# Reading nanobody edits against a staphylococcal DUF2922 protein

The surface in question has three parts: a helix, the loops at either end of it, and a neighbouring stretch of strand. It belongs to a DUF2922 domain-containing protein from Staphylococcus, and the binder is a 126-residue nanobody.

Target sequence, possibly one domain of the protein: MSKTLELIFLNAANKPVKLQIPDLTQDVSEESARNAMNTLLETNALNPTAGKPVAVKSAQIIEKETHIIF

Starting nanobody: QVQLVESGGGPVEAGGSLRLSCAASGRIDSSYIFAWFRQAPGKEREFLSVLTWGGQPLSIADSVKGRFTMSRDPAKITVYLQMNGLKPEDTAVYYCAALEIAENYPYIPGRDVWDWGQGTQVTVSS

Predicted starting complex, target first:
Amino acid sequence: MSKTLELIFLNAANKPVKLQIPDLTQDVSEESARNAMNTLLETNALNPTAGKPVAVKSAQIIEKETHIIF
Amino acid sequence: QVQLVESGGGPVEAGGSLRLSCAASGRIDSSYIFAWFRQAPGKEREFLSVLTWGGQPLSIADSVKGRFTMSRDPAKITVYLQMNGLKPEDTAVYYCAALEIAENYPYIPGRDVWDWGQGTQVTVSS
């Protein structure tokens, strides 16, 4: 089972900017997700076409499980 | 601790290509993301791109979009930056960096939590 961490920021126009980090093998705490997001903002590390993120909005873990029937 | 060693920099003529390498070692796993940065003389460090542990690019700066490509060798913990169509304004020290996503630590604004390589100089002549 693989996990994808989705980080959701807001840009200056208050629109969402999403970043997905796939293939995690560990759970990510609220504190570690916030720390990573704030670090990415502080280093000016993101420059998406929709506009640079300026604020943290949310983070979530997406898990997909496939059950083979046939 | 993670250790990062960049290589592959050097002089190149405008329009040329270079491939930078960043060899990672130490206690590193899938909870890390990798990034390339550069710093030109007299300028602030500029983010270029970020890539997941598995080698998937997450973001790339507009200044290099279409010219630079990140990749990873899954057989060894090495990330690459392929640079094509180089311009004199690309002259800089290029840094590889890593960040542990799952590490719990107190957030302190302005604290540098990236693990940095030593940098490799790229000089593009006109």
């Amino acid at each position: 089972m693989s996990k994808t961490l989705e980080l959701i920021f807001l840009n200056a126009a208050n629109k969402p900017v999403k970043l997905q980090i796939p293939d995690l093998t560990q759970d990510v705490s609220e504190e570690s997700a916030r720390n990573a997001m704030n670090t990415l903002l502080e280093t000016n590390a993101l420059n998406p076409t929709a506009g640079k993120p300026v604020a943290v909005k949310s983070a979530q873990i997406i898990e997909k499980e496939t059950h083979i029937i046939f | 601790q993670v250790q990062l060693v960049e290589s592959g920099g050097g002089p190149v003529e405008a329009g040329g290509s270079l491939r930078l390498s960043c060899a990672a070692s130490g206690r590193i796993d899938s909870s890390y993301i990798f990034a390339w940065f550069r710093q030109a003389p007299g300028k602030e460090r500029e983010f270029l791109s970020v890539l997941t542990w598995g080698g998937q690019p997450l973001s790339i700066a507009d200044s290099v979009k279409g010219r630079f490509t990140m990749s990873r060798d899954p057989a060894k913990i090495t990330v690459y930056l392929q640079m094509n169509g180089l311009k004199p304004e690309d002259t800089a020290v290029y840094y590889c960096a890593a960040l542990e996503i799952a590490e719990n630590y107190p957030y302190i604004p302005g604290r540098d939590v990236w693990d940095w390589g030593q940098g490799t100089q790229v000089t593009v002549s006109s």

All structures and binding outcomes here are computer predictions, not measurements. Numbering runs sequentially along each chain, with no antibody scheme. Each variant is made from, and compared with, the best design so far, which I call the template.

## Arginine in place of Trp114

If we introduce arginine in place of Trp114 in CDR3, we see looser predicted binding. A large aromatic ring gives way to a flexible, charged side chain, but neither design settles into a trustworthy pose, so no contact can be blamed. Trp114 stays.

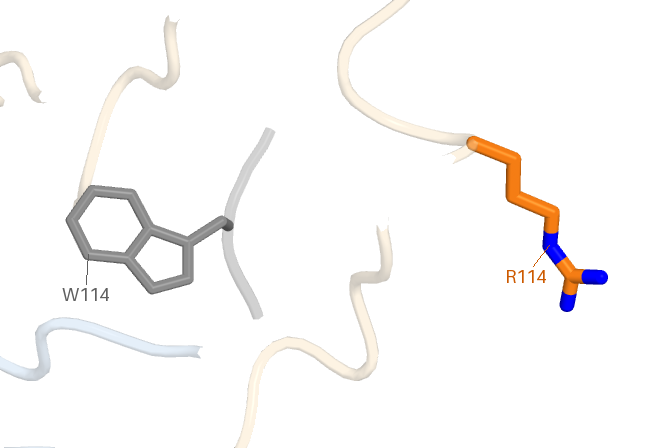
Arginine (orange) in place of Trp114 (gray), with the old binder laid onto the new pose; target residues, blue in close-ups, are too distant to appear here. In every panel, a dashed line is a polar contact in that particular model; a bond that most other predictions lack is treated as absent in the text.

## Serine in place of Tyr105

For the binder carrying serine in place of Tyr105, modelled association is on par with the template. This removes an aromatic ring from CDR3 while keeping a hydroxyl. Placement on the target is still too uncertain to interpret, and the template is unchanged.

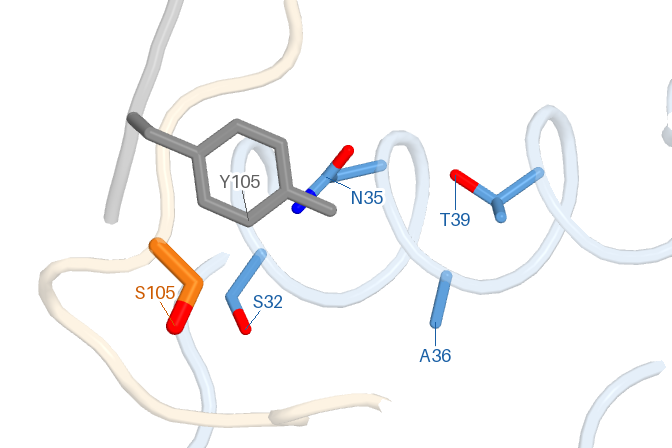
Serine in place of Tyr105, with target Ser32, Asn35, Ala36 and Thr39.

## Arginine in place of Glu103

Applied to the template, arginine in place of Glu103 is predicted to favor binding. The edit reverses a charge in CDR3, and a credible pose appears where there was none. Arg103 only grazes target Ser32, so direct contact hardly explains the gain. Altered electrostatics or loop shape might. This variant becomes the template.

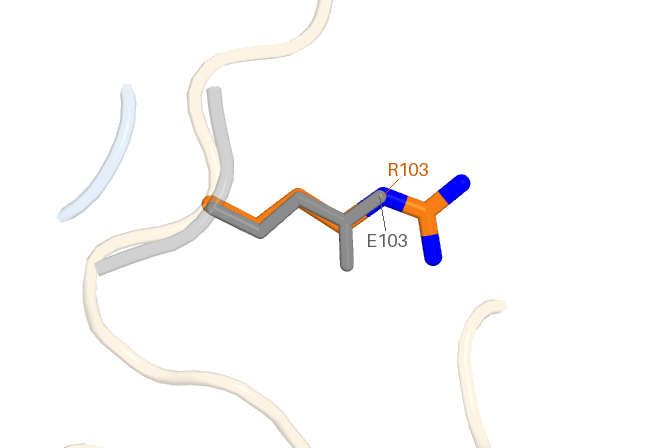
Arginine in place of Glu103, with no target residue near enough to draw.

## Asparagine in place of Leu99, serine in place of Val113

Evaluating asparagine in place of Leu99 with serine in place of Val113 suggests poorer predicted binding. Both original CDR3 residues rest against Thr39 on the target helix. Asn99 hardly reaches it, while Ser113 keeps the contact and adds a hydrogen bond. Elsewhere, binder Ser30 loses its hydrogen bonds to target Thr25.

My inference is that this patch prefers nonpolar cover, though the edits cannot be separated. Neither is kept.

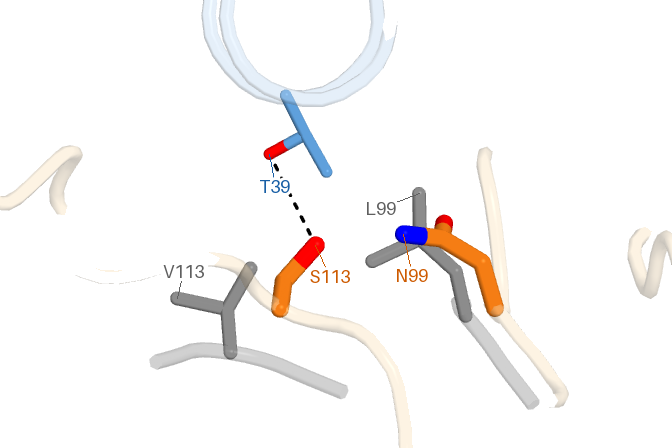
Serine in place of Val113 and asparagine in place of Leu99, around target Thr39.

## Asparagine in place of Ser31, arginine in place of Tyr105

If we put asparagine in place of Ser31 and arginine in place of Tyr105, we get tighter predicted binding. In CDR1, Ser31 only brushes target Leu24 and Gln26. The longer Asn31 packs against both and hydrogen-bonds to target Thr25, including its backbone, while binder Ser30 gives up its own bonds there.

In CDR3, Tyr105 has packing and a backbone hydrogen bond with target Asn35, whereas Arg105 only skims target Glu31 and Asn35. The contacts hint at a better fit to the target loop, but the credit belongs to the pair. Both are carried forward.

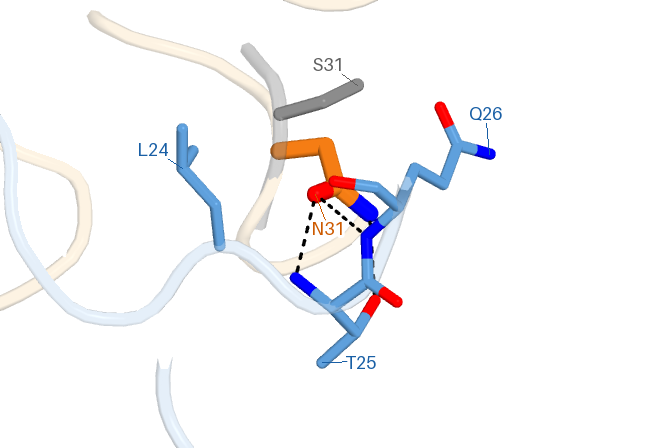
Asparagine in place of Ser31, beside target Leu24, Thr25 and Gln26.

## Tyrosine in place of Ser59, aspartate in place of Glu100

With tyrosine in place of Ser59 and aspartate in place of Glu100, computed association is strongly disfavored relative to the template. Ser59 in CDR2 hydrogen-bonds to the backbone of target Ala45 and Asn47, and the bulky tyrosine trades those bonds for packing on target Leu46 and Asn47. In CDR3, Glu100 lightly touches target Gln26, while the shorter aspartate holds no lasting contact. Either loss could matter, and both edits are dropped.

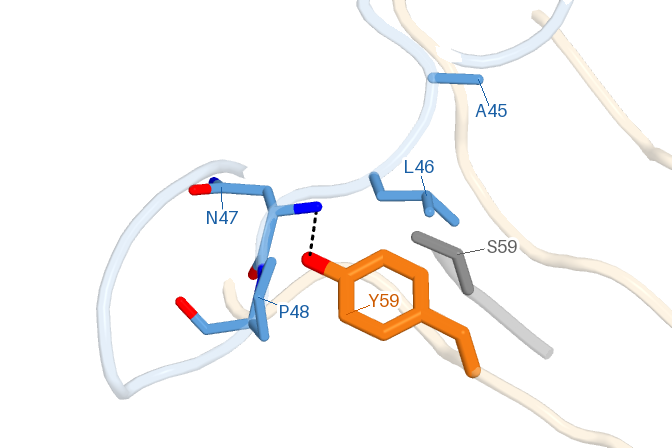
Tyrosine in place of Ser59, with target Ala45, Leu46, Asn47 and Pro48.

## Threonine in place of Glu100

Applied alone, threonine in place of Glu100 strongly disfavors predicted binding. The faint contact with target Gln26 disappears, and binder Ser30 shifts from packing on target Asp23 to bonding with target Thr25. That seems too little to explain so large a drop, so the glutamate's length and charge may support the shape of CDR3. It also means the previous result cannot simply be pinned on tyrosine. Glu100 stays.

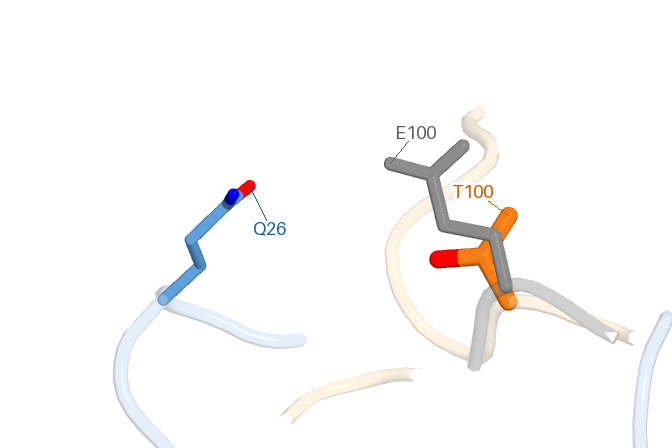
Threonine in place of Glu100, near target Gln26.

## Leucine in place of Asn31, arginine in place of Tyr107

Modelling leucine in place of Asn31 with arginine in place of Tyr107 suggests much poorer binding. Leu31 still meets target Leu24, but loses the packing on target Gln26 and cannot make asparagine's hydrogen bonds to target Thr25. In CDR3, Tyr107 lies against target Asn35 and Asn38, whereas Arg107 forms a salt bridge with target Glu42. An exposed salt bridge often earns little because water competes for both charges, and this one apparently fails to cover the combined losses. The template stands.

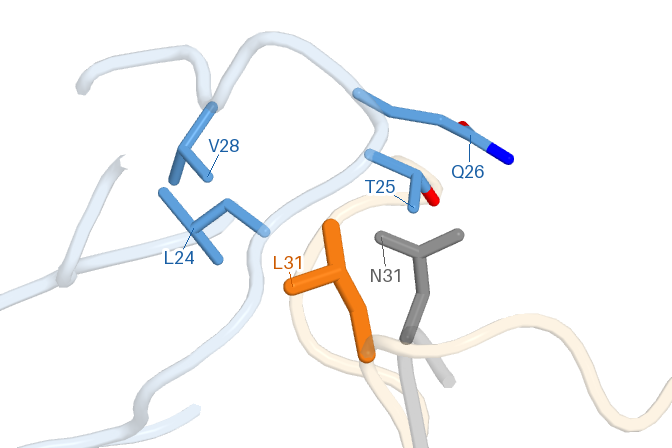
Leucine in place of Asn31, with target Leu24, Thr25, Gln26 and Val28.

## Valine in place of Ile101

If we introduce valine in place of Ile101, predicted binding holds steady. Both branched, nonpolar side chains reach from CDR3 to Ile21 on the target strand, so isoleucine's extra carbon looks dispensable. Binder Tyr107 gains a hydrogen bond to target Glu42 with no clear net benefit. The template keeps Ile101.

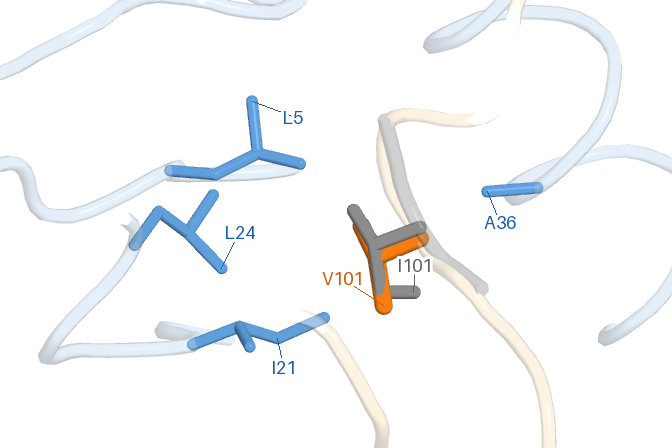
Valine in place of Ile101, among target Leu5, Ile21, Leu24 and Ala36.

## Tryptophan in place of Glu100, tyrosine in place of Asn104

For the binder carrying tryptophan in place of Glu100 and tyrosine in place of Asn104, predicted association falls far below the template's. Trp100 presses more fully on target Gln26, but binder Asn31 and Ala102 lose their packing there. Tyr104, also in CDR3, swaps a hydrogen bond to target Ser29 for packing on target Glu31 and a backbone bond to target Ser32.

The rings may displace more useful interactions than they add, and losing Glu100 is already costly in the threonine variant. Neither edit is kept.

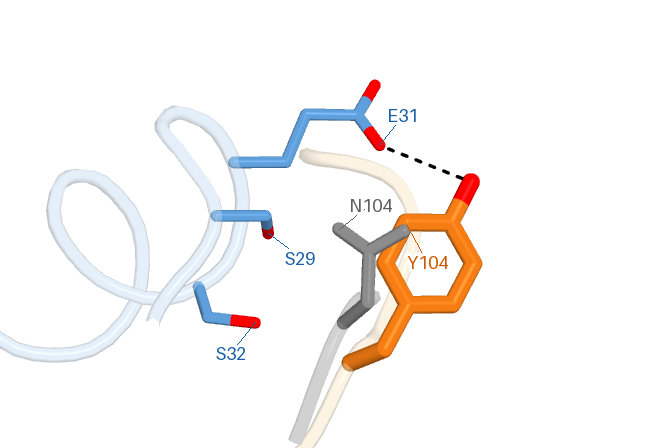
Tyrosine in place of Asn104, with target Ser29, Glu31 and Ser32.

## Phenylalanine in place of Trp114

On this template, phenylalanine in place of Trp114 disfavors modelled binding. Tryptophan both covers target Thr39 and hydrogen-bonds to target Thr43, one helical turn along. Phenylalanine keeps the packing but has no ring NH to donate, which plausibly explains the decline, although binder Asp62 also loses a bond to target Asn47. Tryptophan remains.

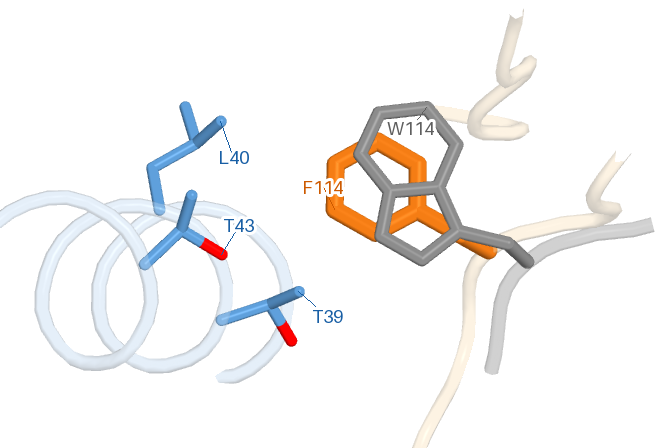
Phenylalanine in place of Trp114, beside target Thr39, Leu40 and Thr43.

## Leucine in place of Pro57

Evaluating leucine in place of Pro57 points to better predicted binding. Neither residue makes a persistent target contact from this CDR2 position. Elsewhere, the backbone of binder Gly110 gains a hydrogen bond to target Asn38, and binder Ile33 leaves target Ile21. Releasing proline's backbone constraint may let the binder settle differently, but the contacts give no direct explanation. Leu57 joins the template.

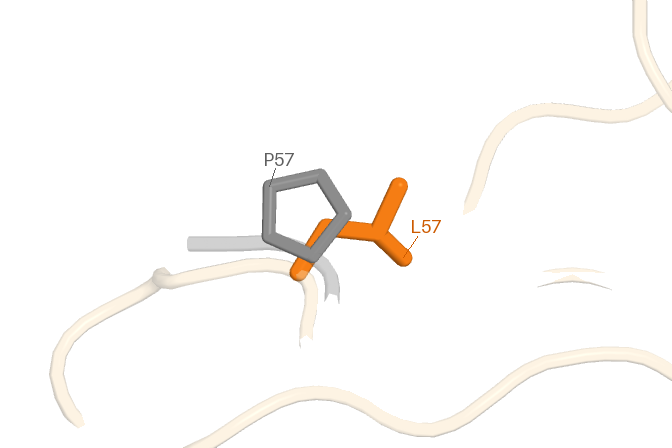
Leucine in place of Pro57, with no target residue within drawing range.

## Glutamate in place of Asp29, lysine in place of Arg103

If we put glutamate in place of Asp29 and lysine in place of Arg103, we see much looser predicted binding. Both edits preserve charge. In CDR1, Asp29 grazes target Gln26, and Glu29 grazes both that residue and target Thr25. Lys103, like arginine, just reaches target Ser32.

The neighbours change more: binder Ser30 loses its hydrogen bond and packing with target Asp23, and binder Asn31 stops packing on target Gln26. A disturbed CDR1 is a possible cause, though neither edit is isolated. Both are discarded.

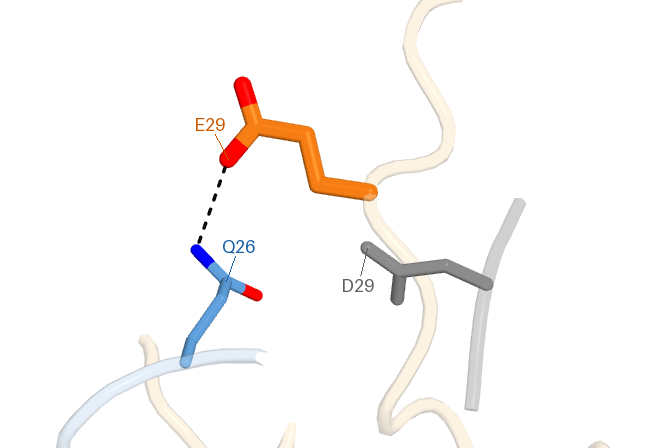
Glutamate in place of Asp29 near target Gln26, with the old binder laid onto the new pose.

## Leucine in place of Asn31, threonine in place of Asp112

With leucine in place of Asn31 and threonine in place of Asp112, computed association is favored over the template. Leu31 gives up asparagine's hydrogen bonds but nestles against target Leu24, Gln26 and Val28, while binder Asp29 takes over bonding to target Thr25 and Gln26. In CDR3, Thr112 keeps aspartate's contact with target Thr39 and moves from target Thr43 to Glu42, where a neutral side chain may be more welcome than an acid.

Both edits are carried forward. Leu31 also appears in the much poorer variant with Arg107, so the difference presumably lies in the partner edit or the intervening Leu57.

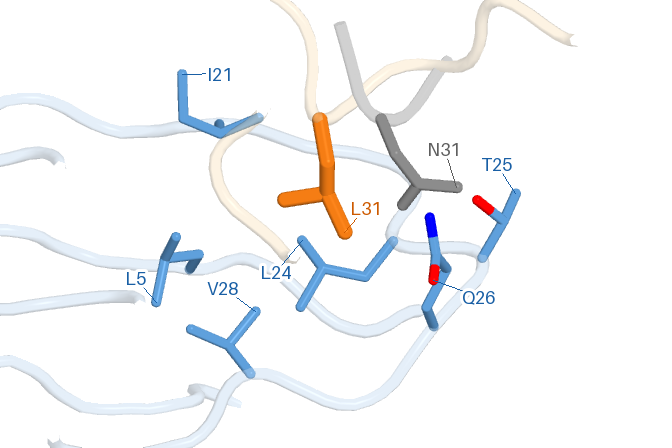
Leucine in place of Asn31, with target residues including Leu24, Thr25, Gln26 and Val28.

## Alanine in place of Pro106

Applied to the template, alanine in place of Pro106 is predicted to be binding-neutral. Either residue makes only glancing contact with target Glu31 and Asn35, suggesting that this part of CDR3 does not depend on the proline ring. The edit is not adopted.

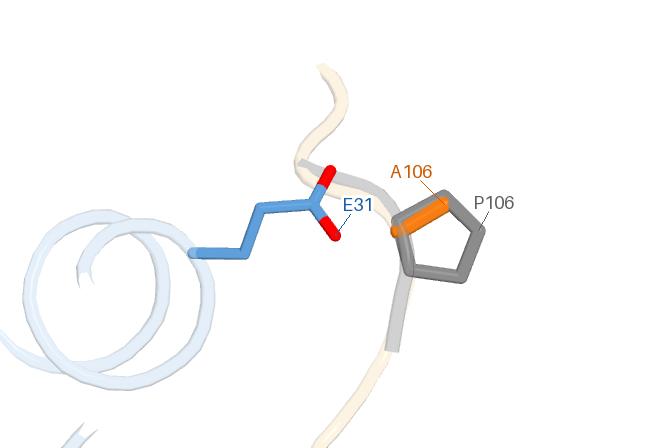
Alanine in place of Pro106, near target Glu31.

## Alanine in place of Leu31, lysine in place of Pro106

Modelling alanine in place of Leu31 with lysine in place of Pro106 suggests far poorer binding. The short Ala31 loses target Val28 and scarcely reaches target Leu24 and Gln26. Lys106 has the same marginal contacts as proline. Lost leucine packing is the likelier cause, although tolerating alanine at position 106 does not guarantee tolerating lysine. The template is unchanged.

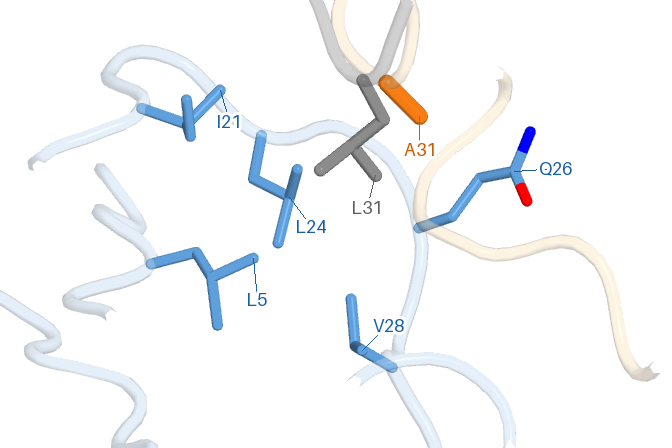
Alanine in place of Leu31, with target Leu5, Ile21, Leu24, Gln26 and Val28.

## Valine in place of Ser30

If we introduce valine in place of Ser30, expected binding stays about level. This CDR1 position exchanges a hydrogen bond to the backbone of target Asp23 for packing on target Ile21, and binder Gln56 gains a bond to the backbone of target Gln20. The changes seem to cancel, and Ser30 stays.

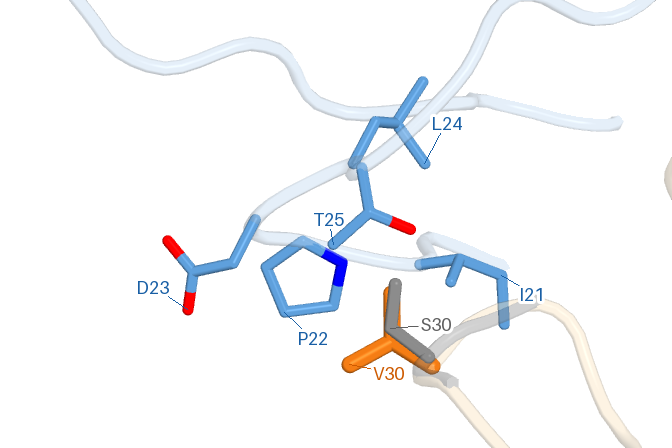
Valine in place of Ser30, alongside target Ile21 through Thr25.

## What the predictions favor on this target

The best design overall has leucine in place of Ser31, leucine in place of Pro57, arginine in place of Glu103, arginine in place of Tyr105 and threonine in place of Asp112. Its predicted binding is far better than the start's, and its interface is modelled with confidence.

Its sequence: QVQLVESGGGPVEAGGSLRLSCAASGRIDSLYIFAWFRQAPGKEREFLSVLTWGGQLLSIADSVKGRFTMSRDPAKITVYLQMNGLKPEDTAVYYCAALEIARNRPYIPGRTVWDWGQGTQVTVSS

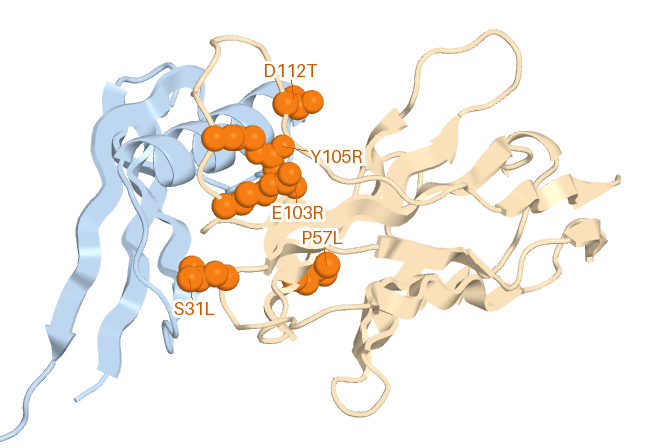
The whole final complex, with the target pale blue, the binder pale orange and side chains that differ from the start as orange spheres.

Along the target helix, the predictions favor nonpolar and aromatic cover with well-placed hydrogen bonds. Binder Leu99 sits on target Ala36, Thr39 and Leu40, binder Tyr107 lies along target Arg34, Asn35 and Asn38, and binder Thr112, Val113 and Trp114 gather around target Thr39. Tryptophan also supplies a hydrogen bond to target Thr43, which the binder's framework residues Phe37 and Phe47 help cover.

At the target loop before the helix, the favored arrangement is a leucine-sized side chain at binder position 31, with binder Asp29 and Asn104 providing hydrogen bonds nearby. At the loop after it, the best design uses its small Ser59 to bond to the target backbone. Glu100, Arg103 and Leu57 in the binder are worth keeping despite little or no direct contact, while positions 30, 101 and 106 accept the modest edits tried.

The predictions argue against replacing Glu100 or Trp114. With the caution that paired edits require, they also argue against polar residues at binder positions 99 and 113, alanine at 31, bulky rings at 59 and 104, trading Tyr107 for a salt bridge, and assuming that same-charge swaps at 29 and 103 are harmless.